A histidine in a surface loop, next to a proline and close to several aliphatic side chains, marked this site on an archaeal uracil-DNA glycosylase. The binder was a nanobody. All structures and binding outcomes here were computational estimates, and none was measured.

Target: MVECKWYRVCPIRRFVEEGKIERRWVEEYCLRDFRKCIRFQLEERGISHPDEMLPNGELREELSMRRHI

Starting nanobody: QVQLQESGGGLVQPGGSLRLSCAASGSISSINLVGWYRQPPGKQREWVATITSTGTTLYADSVKGRFAISRDNAKNTVYLQMNDLKPEDTAVYYCNAYVGRRNSWGQGTQVTVSS

Co-folded model of the target and the binder:
Amino acid sequence: MVECKWYRVCPIRRFVEEGKIERRWVEEYCLRDFRKCIRFQLEERGISHPDEMLPNGELREELSMRRHI
Amino acid sequence: QVQLQESGGGLVQPGGSLRLSCAASGSISSINLVGWYRQPPGKQREWVATITSTGTTLYADSVKGRFAISRDNAKNTVYLQMNDLKPEDTAVYYCNAYVGRRNSWGQGTQVTVSS
């Protein structure tokens, strides 16, 4: 099993654990083919990206938990 | 606040080409990500391509080798060159800009690939 080095701090893992998105995102990307994950590719380049961006680039806007600050 | 306007959509035959434009109302030099998304008829919106503030390009597997995203900071515009178009590419294409932890969407432009 090949694990993405960002797995333990990634919002995707948290969203799956909270039941907000399907477990297949972790199983197919984070724990399998993490190099295809757009989040991984952006993180390796140090480029800011939204938490609600799924590994395939989809923006799941209902996951945006921004509060009024 | 960034406003986005897509253009360049239309009707093309399979194998044809189109270039989409995404014009921004403000400077794009500081925008973290500009992306193209598409919504095929009766389906959910899907990611197509992204260009970063540093010029790095990323593509969905279904469009690699056929589509090319680029940016022109002087014109505040991002382009999507679409080649070897297929019926499966038929969709409304949307531009998205991510900056300041906010996403901004354009209104969309229709691309139809049909004989």
């Amino acid at each position: 099993m090949v694990e993405c080095k960002w797995y333990r701090v990634c919002p995707i893992r948290r969203f799956v654990e909270e039941g907000k998105i399907e477990r297949r995102w972790v199983e197919e990307y984070c724990l399998r083919d993490f190099r295809k994950c757009i989040r991984f590719q952006l993180e390796e380049r140090g480029i800011s990206h939204p938490d609600e961006m799924l590994p395939n680039g989809e923006l799941r806007e209902e996951l945006s938990m921004r509060r009024h600050i | 606040q960034v406003q986005l306007q897509e253009s360049g959509g239309g009707l093309v035959q399979p194998g044809g080409s189109l270039r989409l434009s995404c014009a921004a109302s403000g400077s794009i030099s500081s925008i973290n990500l500009v992306g193209w998304y598409r919504q095929p008829p009766g389906k959910q919106r899907e990611w197509v391509a992204t260009i970063t503030s540093t010029g790095t390009t990323l593509y969905a597997d279904s469009v690699k080798g056929r589509f090319a995203i680029s940016r022109d900071n002087a014109k505040n515009t991002v382009y999507l060159q679409m080649n070897d178009l297929k019926p499966e590419d038929t969709a409304v294409y949307y531009c998205n800009a991510y900056v300041g932890r906010r996403n901004s969407w354009g209104q969309g432009t229709q691309v139809t690939v049909s004989s």

Numbering runs sequentially along each chain rather than by an antibody scheme, and all mutations were in the nanobody. Its framework shared the starting interface with the CDR loops: Y37 hydrogen-bonded to the backbone of target G57, W47 lay against target I38, N56 and G57, and W105 met target L59 and E61.

## Step 1: positions 33, 52 and 56

The mutations were L to I at position 33, T to M at 52 and T to Y at 56. L33 had touched target L42 and H49, while T52 and T56 met target I47 and R45, respectively. The variant ranked lower than the start and had no reliable pose. The larger CDR2 side chains may have crowded the site.

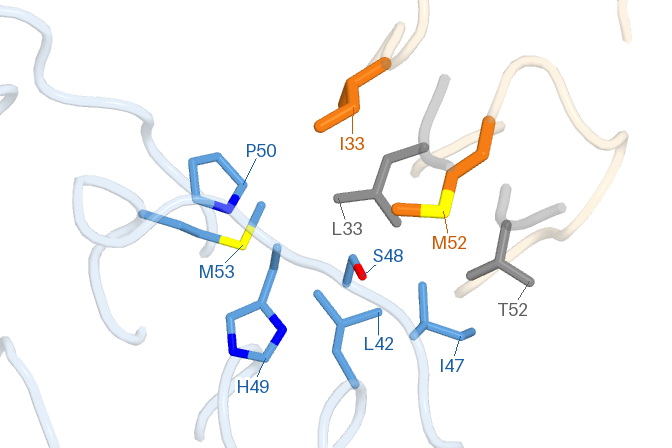
L to I at 33 and T to M at 52 (old gray, new orange), with target L42, I47 and H49 in blue. These views use one predicted model apiece and draw its polar contacts as dashes; some don't hold up in repeat predictions, and the text doesn't count them.

## Step 2: positions 50, 58 and 96

This step combined T to I at position 50, L to E at 58 and N to D at 96. L58 had rested on target helix residues I38, Q41 and L42, while T50 and N96 only grazed target I38 and L59. The set was predicted to impair binding. Its placement was uncertain, but burying carboxylates against aliphatic side chains was probably costly.

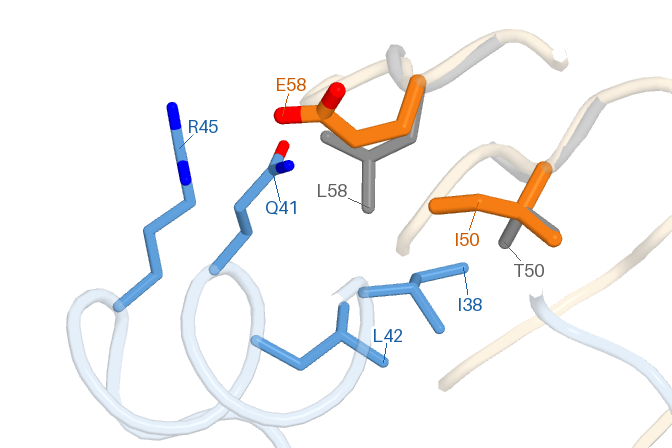
L to E at 58 and T to I at 50, overlaid on the earlier pose beside target I38, Q41 and L42.

## Step 3: positions 50, 54 and 98

T to I at position 50 came with T to S at 54 and Y to G at 98. The threonines had brushed target I38 and I47, and Y98 had covered target H49 and P50. The calculation disfavored the variant and left its pose unresolved. Losing the ring plausibly removed useful packing.

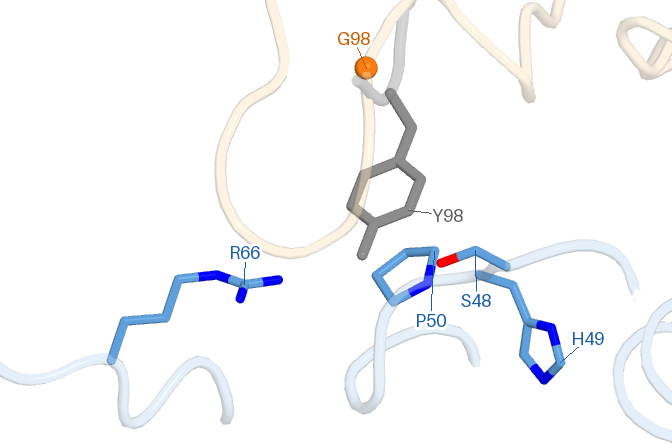
Y to G at 98, overlaid on the earlier pose near target H49 and P50.

## Step 4: positions 101 and 103

Next were R to H at position 101 and N to P at 103. R101 had leaned on target R66 and hydrogen-bonded to it through the backbone, and N103 had hydrogen-bonded to target E52. The modelled interaction got weaker, with no dependable pose. Proline cannot donate a hydrogen bond and may also have bent CDR3.

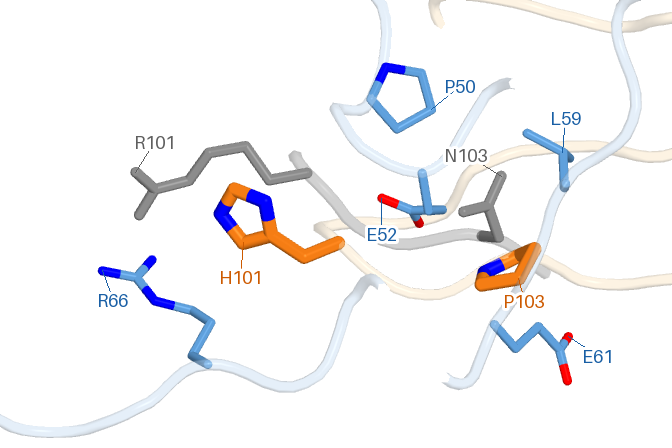
R to H at 101 and N to P at 103, with target E52, E61 and R66.

## Step 5: positions 52, 58 and 101

T to R at position 52, L to Y at 58 and R to L at 101 replaced residues touching the target's I47, helix and R66, respectively. The predicted loss was large. New contacts could not be assigned, though a long, charged arginine seemed a poor partner for target I47.

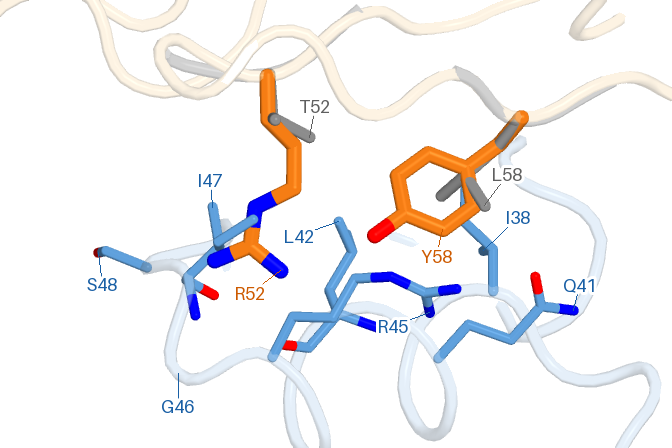
L to Y at 58 and T to R at 52, overlaid on the earlier pose near target I38, L42 and I47.

## Step 6: positions 96, 98 and 103

The mutations were N to F at position 96, Y to F at 98 and N to G at 103. The old residues had, in order, grazed target L59, covered target H49 and P50, and bonded to target E52. This design ranked lower and lacked a trustworthy pose. Glycine may have cost a hydrogen bond and loosened the loop.

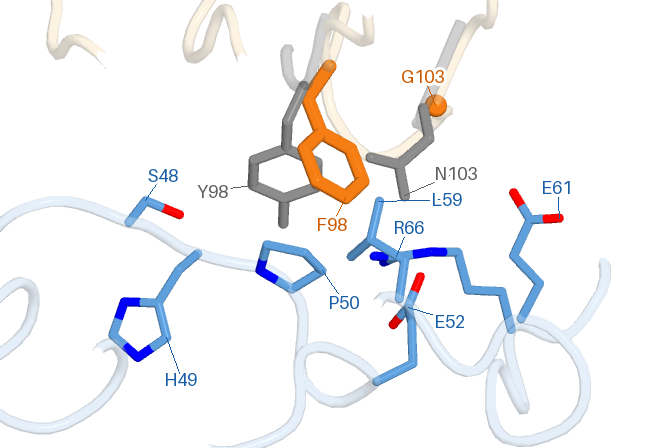
Y to F at 98 and N to G at 103, overlaid on the earlier pose with target H49, P50 and E52.

## Step 7: positions 58 and 101

L to E at position 58 was paired with R to Y at 101, changing residues that had met the target's helix and R66. Binding was predicted to suffer, and the pose was unclear. As in step 2, a charge facing target I38 and L42 was a reasonable suspect, although neither step isolated it.

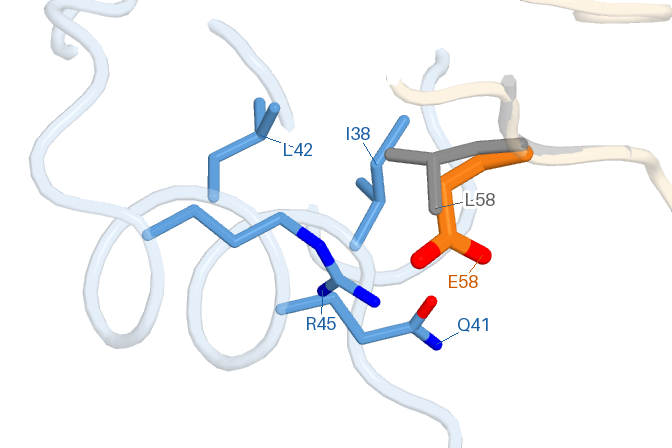
L to E at 58, overlaid on the earlier pose beside target I38, Q41 and L42.

## Step 8: positions 33, 50 and 98

Here came L to H at position 33, T to L at 50 and Y to I at 98. L33 and Y98 had both touched target H49, and T50 had grazed target I38. The ranking was essentially unchanged, so the start remained the best design so far.

The nanobody shifted. H33 and L50 only brushed target M53 and I38, and I98 settled on target L59. Target E58 gained a backbone hydrogen bond with nanobody Y37 and a salt bridge with nanobody R45. These perhaps offset lost packing, including that of T56 on target R45.

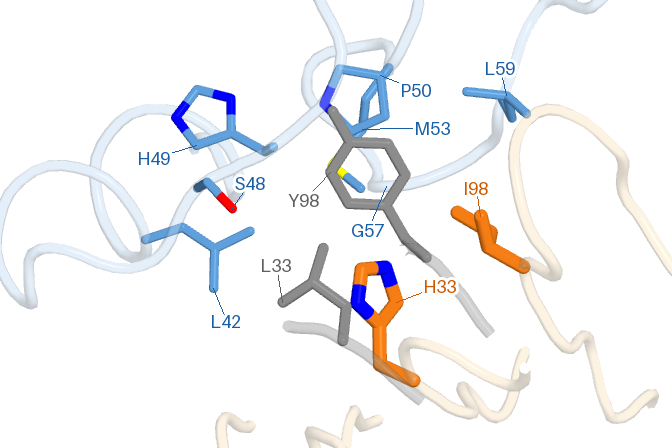
L to H at 33 and Y to I at 98, with target H49, M53 and L59.

## Step 9: positions 58 and 96

The mutations were L to F at position 58 and N to W at 96. L58 had sat on target I38, Q41 and L42, whereas N96 scarcely reached target L59. The pair was predicted to improve binding and became the best design so far.

F58 kept the helix contacts, W96 spanned target P50, M53 and L59, and L33 picked up target I47. The indole probably filled a hydrophobic space that asparagine had left open, though the two mutations were not separated.

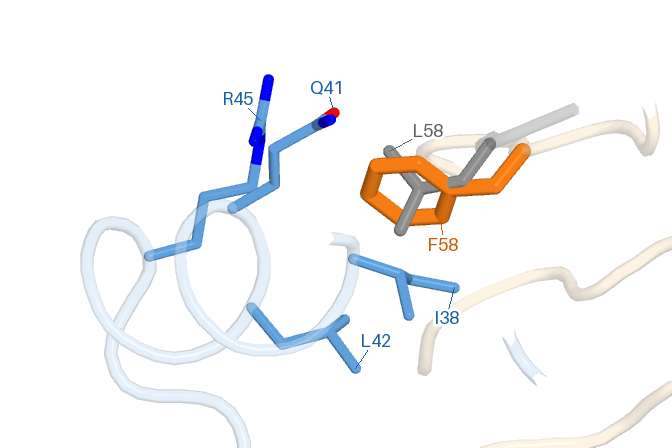
L to F at 58, with target I38, Q41, L42 and R45.

## Step 10: positions 58, 98 and 103

That design received F to W at position 58, Y to E at 98 and N to M at 103. The old residues had met the target's helix, its S48 to P50 stretch and its E52. The variant ranked far lower and could not be placed reliably. Giving up both ring packing and a hydrogen bond likely contributed.

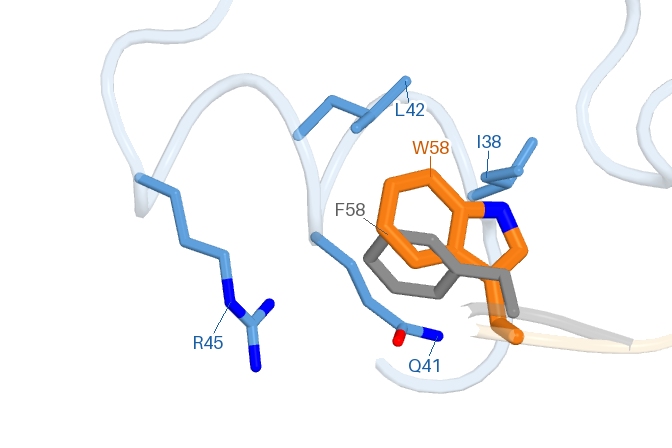
F to W at 58, overlaid on the earlier pose near target I38, Q41 and L42.

## Step 11: positions 33, 54 and 58

L to E at position 33 joined T to P at 54 and F to Y at 58. L33 had touched target L42, I47 and H49, T54 had skimmed target I47, and F58 had covered the helix. The modelled interaction got much weaker, leaving no clear pose. Added polar groups may have suited this largely nonpolar surface poorly.

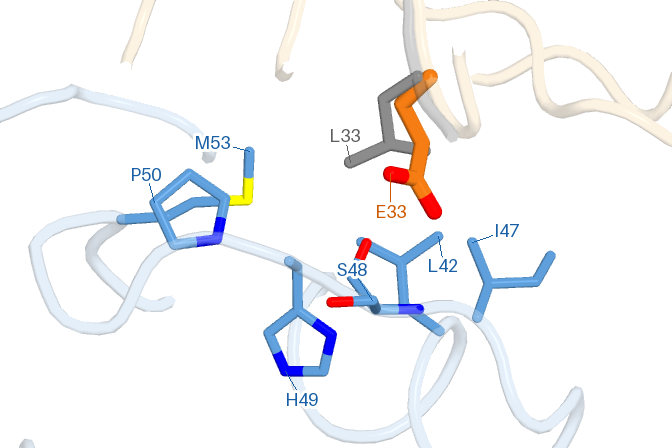
L to E at 33, overlaid on the earlier pose with target L42, I47 and H49.

## Step 12: positions 52, 102 and 103

This step made T to H at position 52, R to M at 102 and N to E at 103. T52 had contacted target I47, R102 had brushed target I69, and N103 had bonded to target E52. The calculation strongly disfavored it. The geometry was uncertain, but E103 could have been repelled by target E52 and E61.

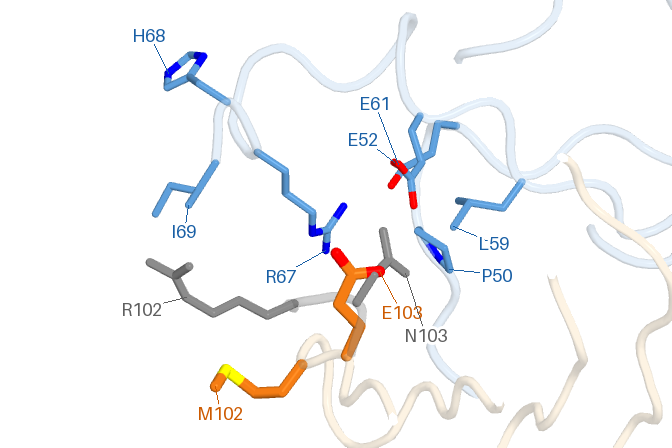
N to E at 103 and R to M at 102, with target E52, E61 and I69.

## Step 13: positions 56 and 98

T to Q at position 56 and Y to S at 98 replaced residues lying on target R45 and target S48 to P50. The result was a predicted loss without a settled pose. Serine was presumably too small to cover the loop as tyrosine had.

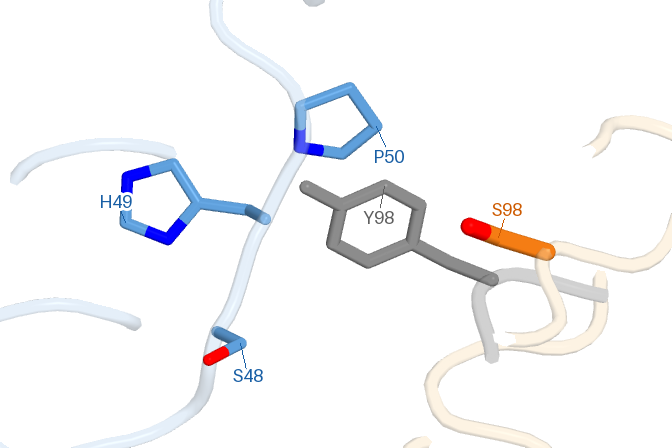
Y to S at 98, with target S48, H49 and P50.

## Step 14: positions 52, 58 and 103

The mutations were T to K at position 52, F to M at 58 and N to R at 103, where the partners had been the target's I47, helix and E52. The design ranked far lower, and its contacts were unresolved. Although arginine could complement the nearby acids, these long, flexible side chains may have fitted poorly.

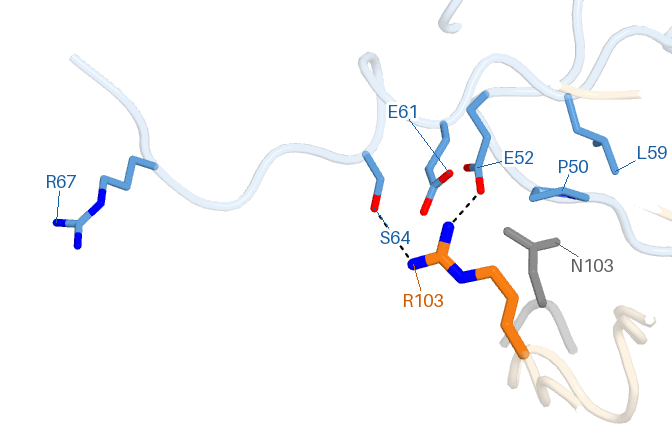
N to R at 103, with target E52, L59 and E61.

## Step 15: positions 32, 52 and 98

N to K at position 32 came with T to A at 52 and Y to W at 98. N32 had skimmed target I47 and S48, T52 had met target I47, and Y98 had covered target S48 to P50. The predicted gain was large, and all three were carried forward.

W98 and A52 kept their predecessors' partners, while K32 only grazed target S48. F58 gained target I47, N103 gained target E61 and Y37 pressed against target G57, although L33 lost target L42 and I47, and W47 lost target N56. A broader ring at 98 and less bulk at 52 may together have seated the nanobody more snugly.

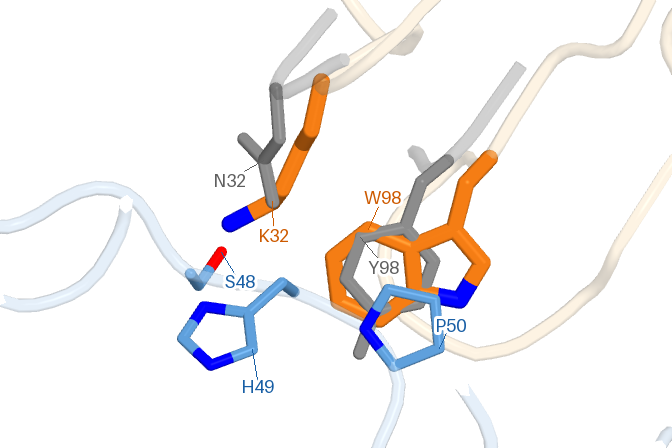
Y to W at 98 and N to K at 32, with target S48, H49 and P50.

## Step 16: positions 33, 58 and 98

Next were L to R at position 33, F to S at 58 and W to L at 98. L33 and W98 had shared target H49, and F58 had bridged the target's helix and I47. The set was predicted to impair binding severely and gave no credible pose. Removing both rings probably stripped away much of the packing.

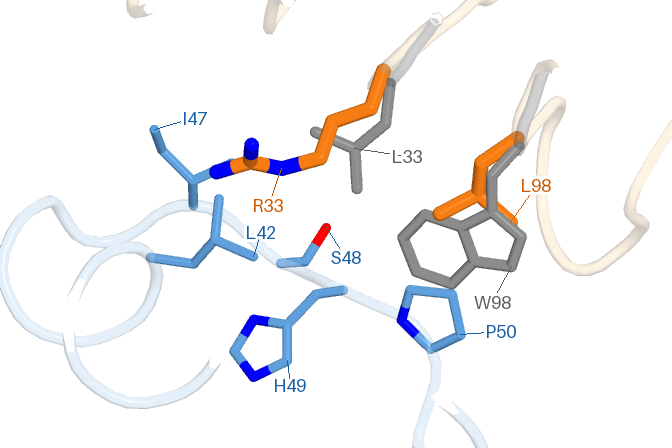
L to R at 33 and W to L at 98, overlaid on the earlier pose near target S48, H49 and P50.

## Step 17: positions 52, 56 and 96

This step combined A to P at position 52, T to A at 56 and W to F at 96. A52 had touched target I47, T56 had lightly met target R45 and I47, and W96 had covered target M53 and L59. The variant ranked lower.

P52 retained target I47 and A56 lay on target R45, but F96 reached only target L59, and N103 lost its packing on target E61. The smaller ring's failure to reach target M53 was a plausible cause.

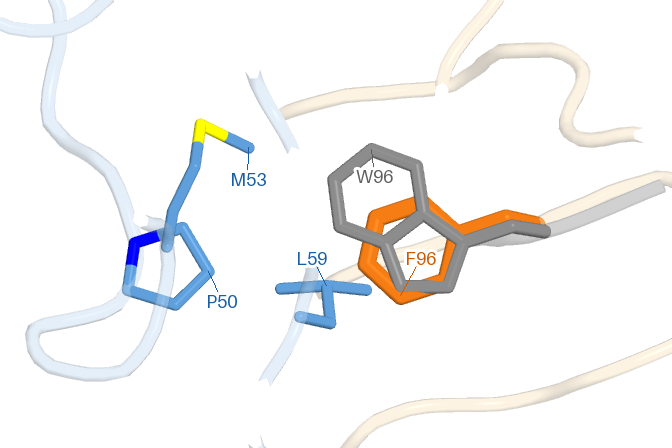
W to F at 96, with target P50, M53 and L59.

## Step 18: positions 28, 99 and 100

I to V at position 28, V to K at 99 and G to N at 100 changed residues with no consistent target contact. The calculation favored the variant, which became the best design so far. V28 and K99 still made no lasting contact and N100 merely brushed target R66, so the contacts did not explain the gain.

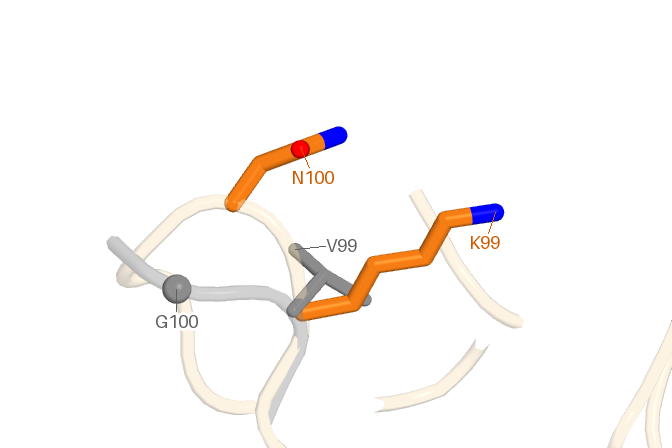
G to N at 100 and V to K at 99, with no target residue near enough to draw.

## Step 19: positions 56, 58 and 103

The mutations were T to R at position 56, F to W at 58 and N to E at 103. T56 had touched target R45, F58 the target's helix and I47, and N103 had hydrogen-bonded to target E52 and E61. The modelled interaction became much weaker, with no reliable pose. Like charges facing each other at both 56 and 103 offered a likely explanation, and tryptophan may have been too bulky.

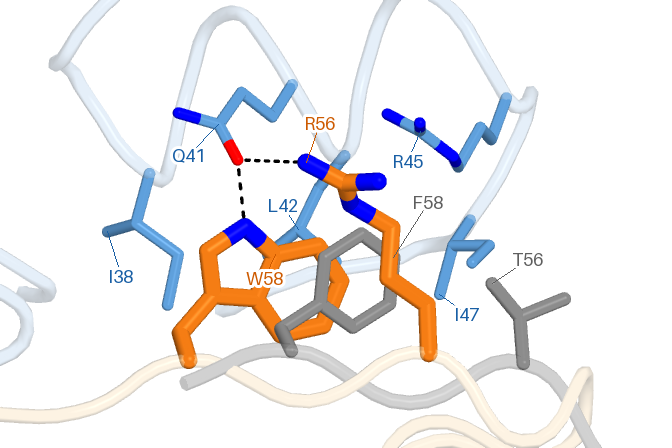
F to W at 58 and T to R at 56, with target L42, R45 and I47.

## The resulting design

The best overall was the step 18 design, which carried the mutations from steps 9, 15 and 18. It ranked far higher than the start and had a confidently predicted interface.

Final nanobody: QVQLQESGGGLVQPGGSLRLSCAASGSVSSIKLVGWYRQPPGKQREWVATIASTGTTFYADSVKGRFAISRDNAKNTVYLQMNDLKPEDTAVYYCWAWKNRRNSWGQGTQVTVSS

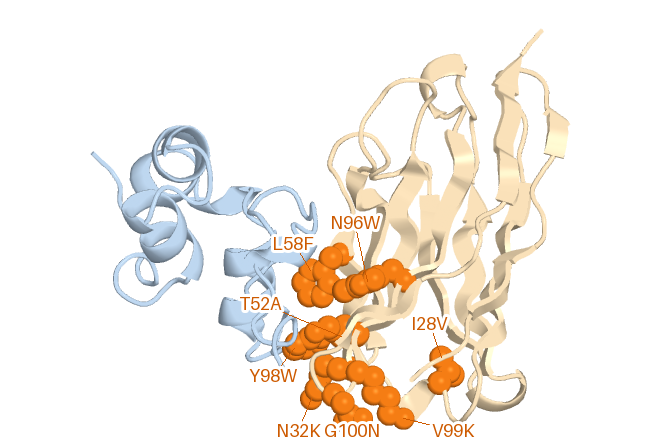
The final complex, with the target pale blue, the nanobody pale orange and side chains that differ from the start as orange spheres.

The predictions favored three aromatic anchors: F58 on the target's helix and I47, W96 on target P50, M53 and L59, and W98 on target S48 to P50. Around them they favored a small residue at 52, leucine at 33 beside target H49, and a neutral amide at 103 bonding to target E52 and E61. Framework Y37, W47 and W105 completed the interface but were never varied.

The calculation disfavored designs with long side chains at 52, charges at 33, small or acidic residues at 98, any tested replacement for N103, or anything tested at 58 other than leucine or phenylalanine. Because mutations always came in groups, these preferences were inferred from combinations. Overall, the predictions favored well-fitted rings on the target's nonpolar patches and an uncharged hydrogen bond donor at its acidic edge.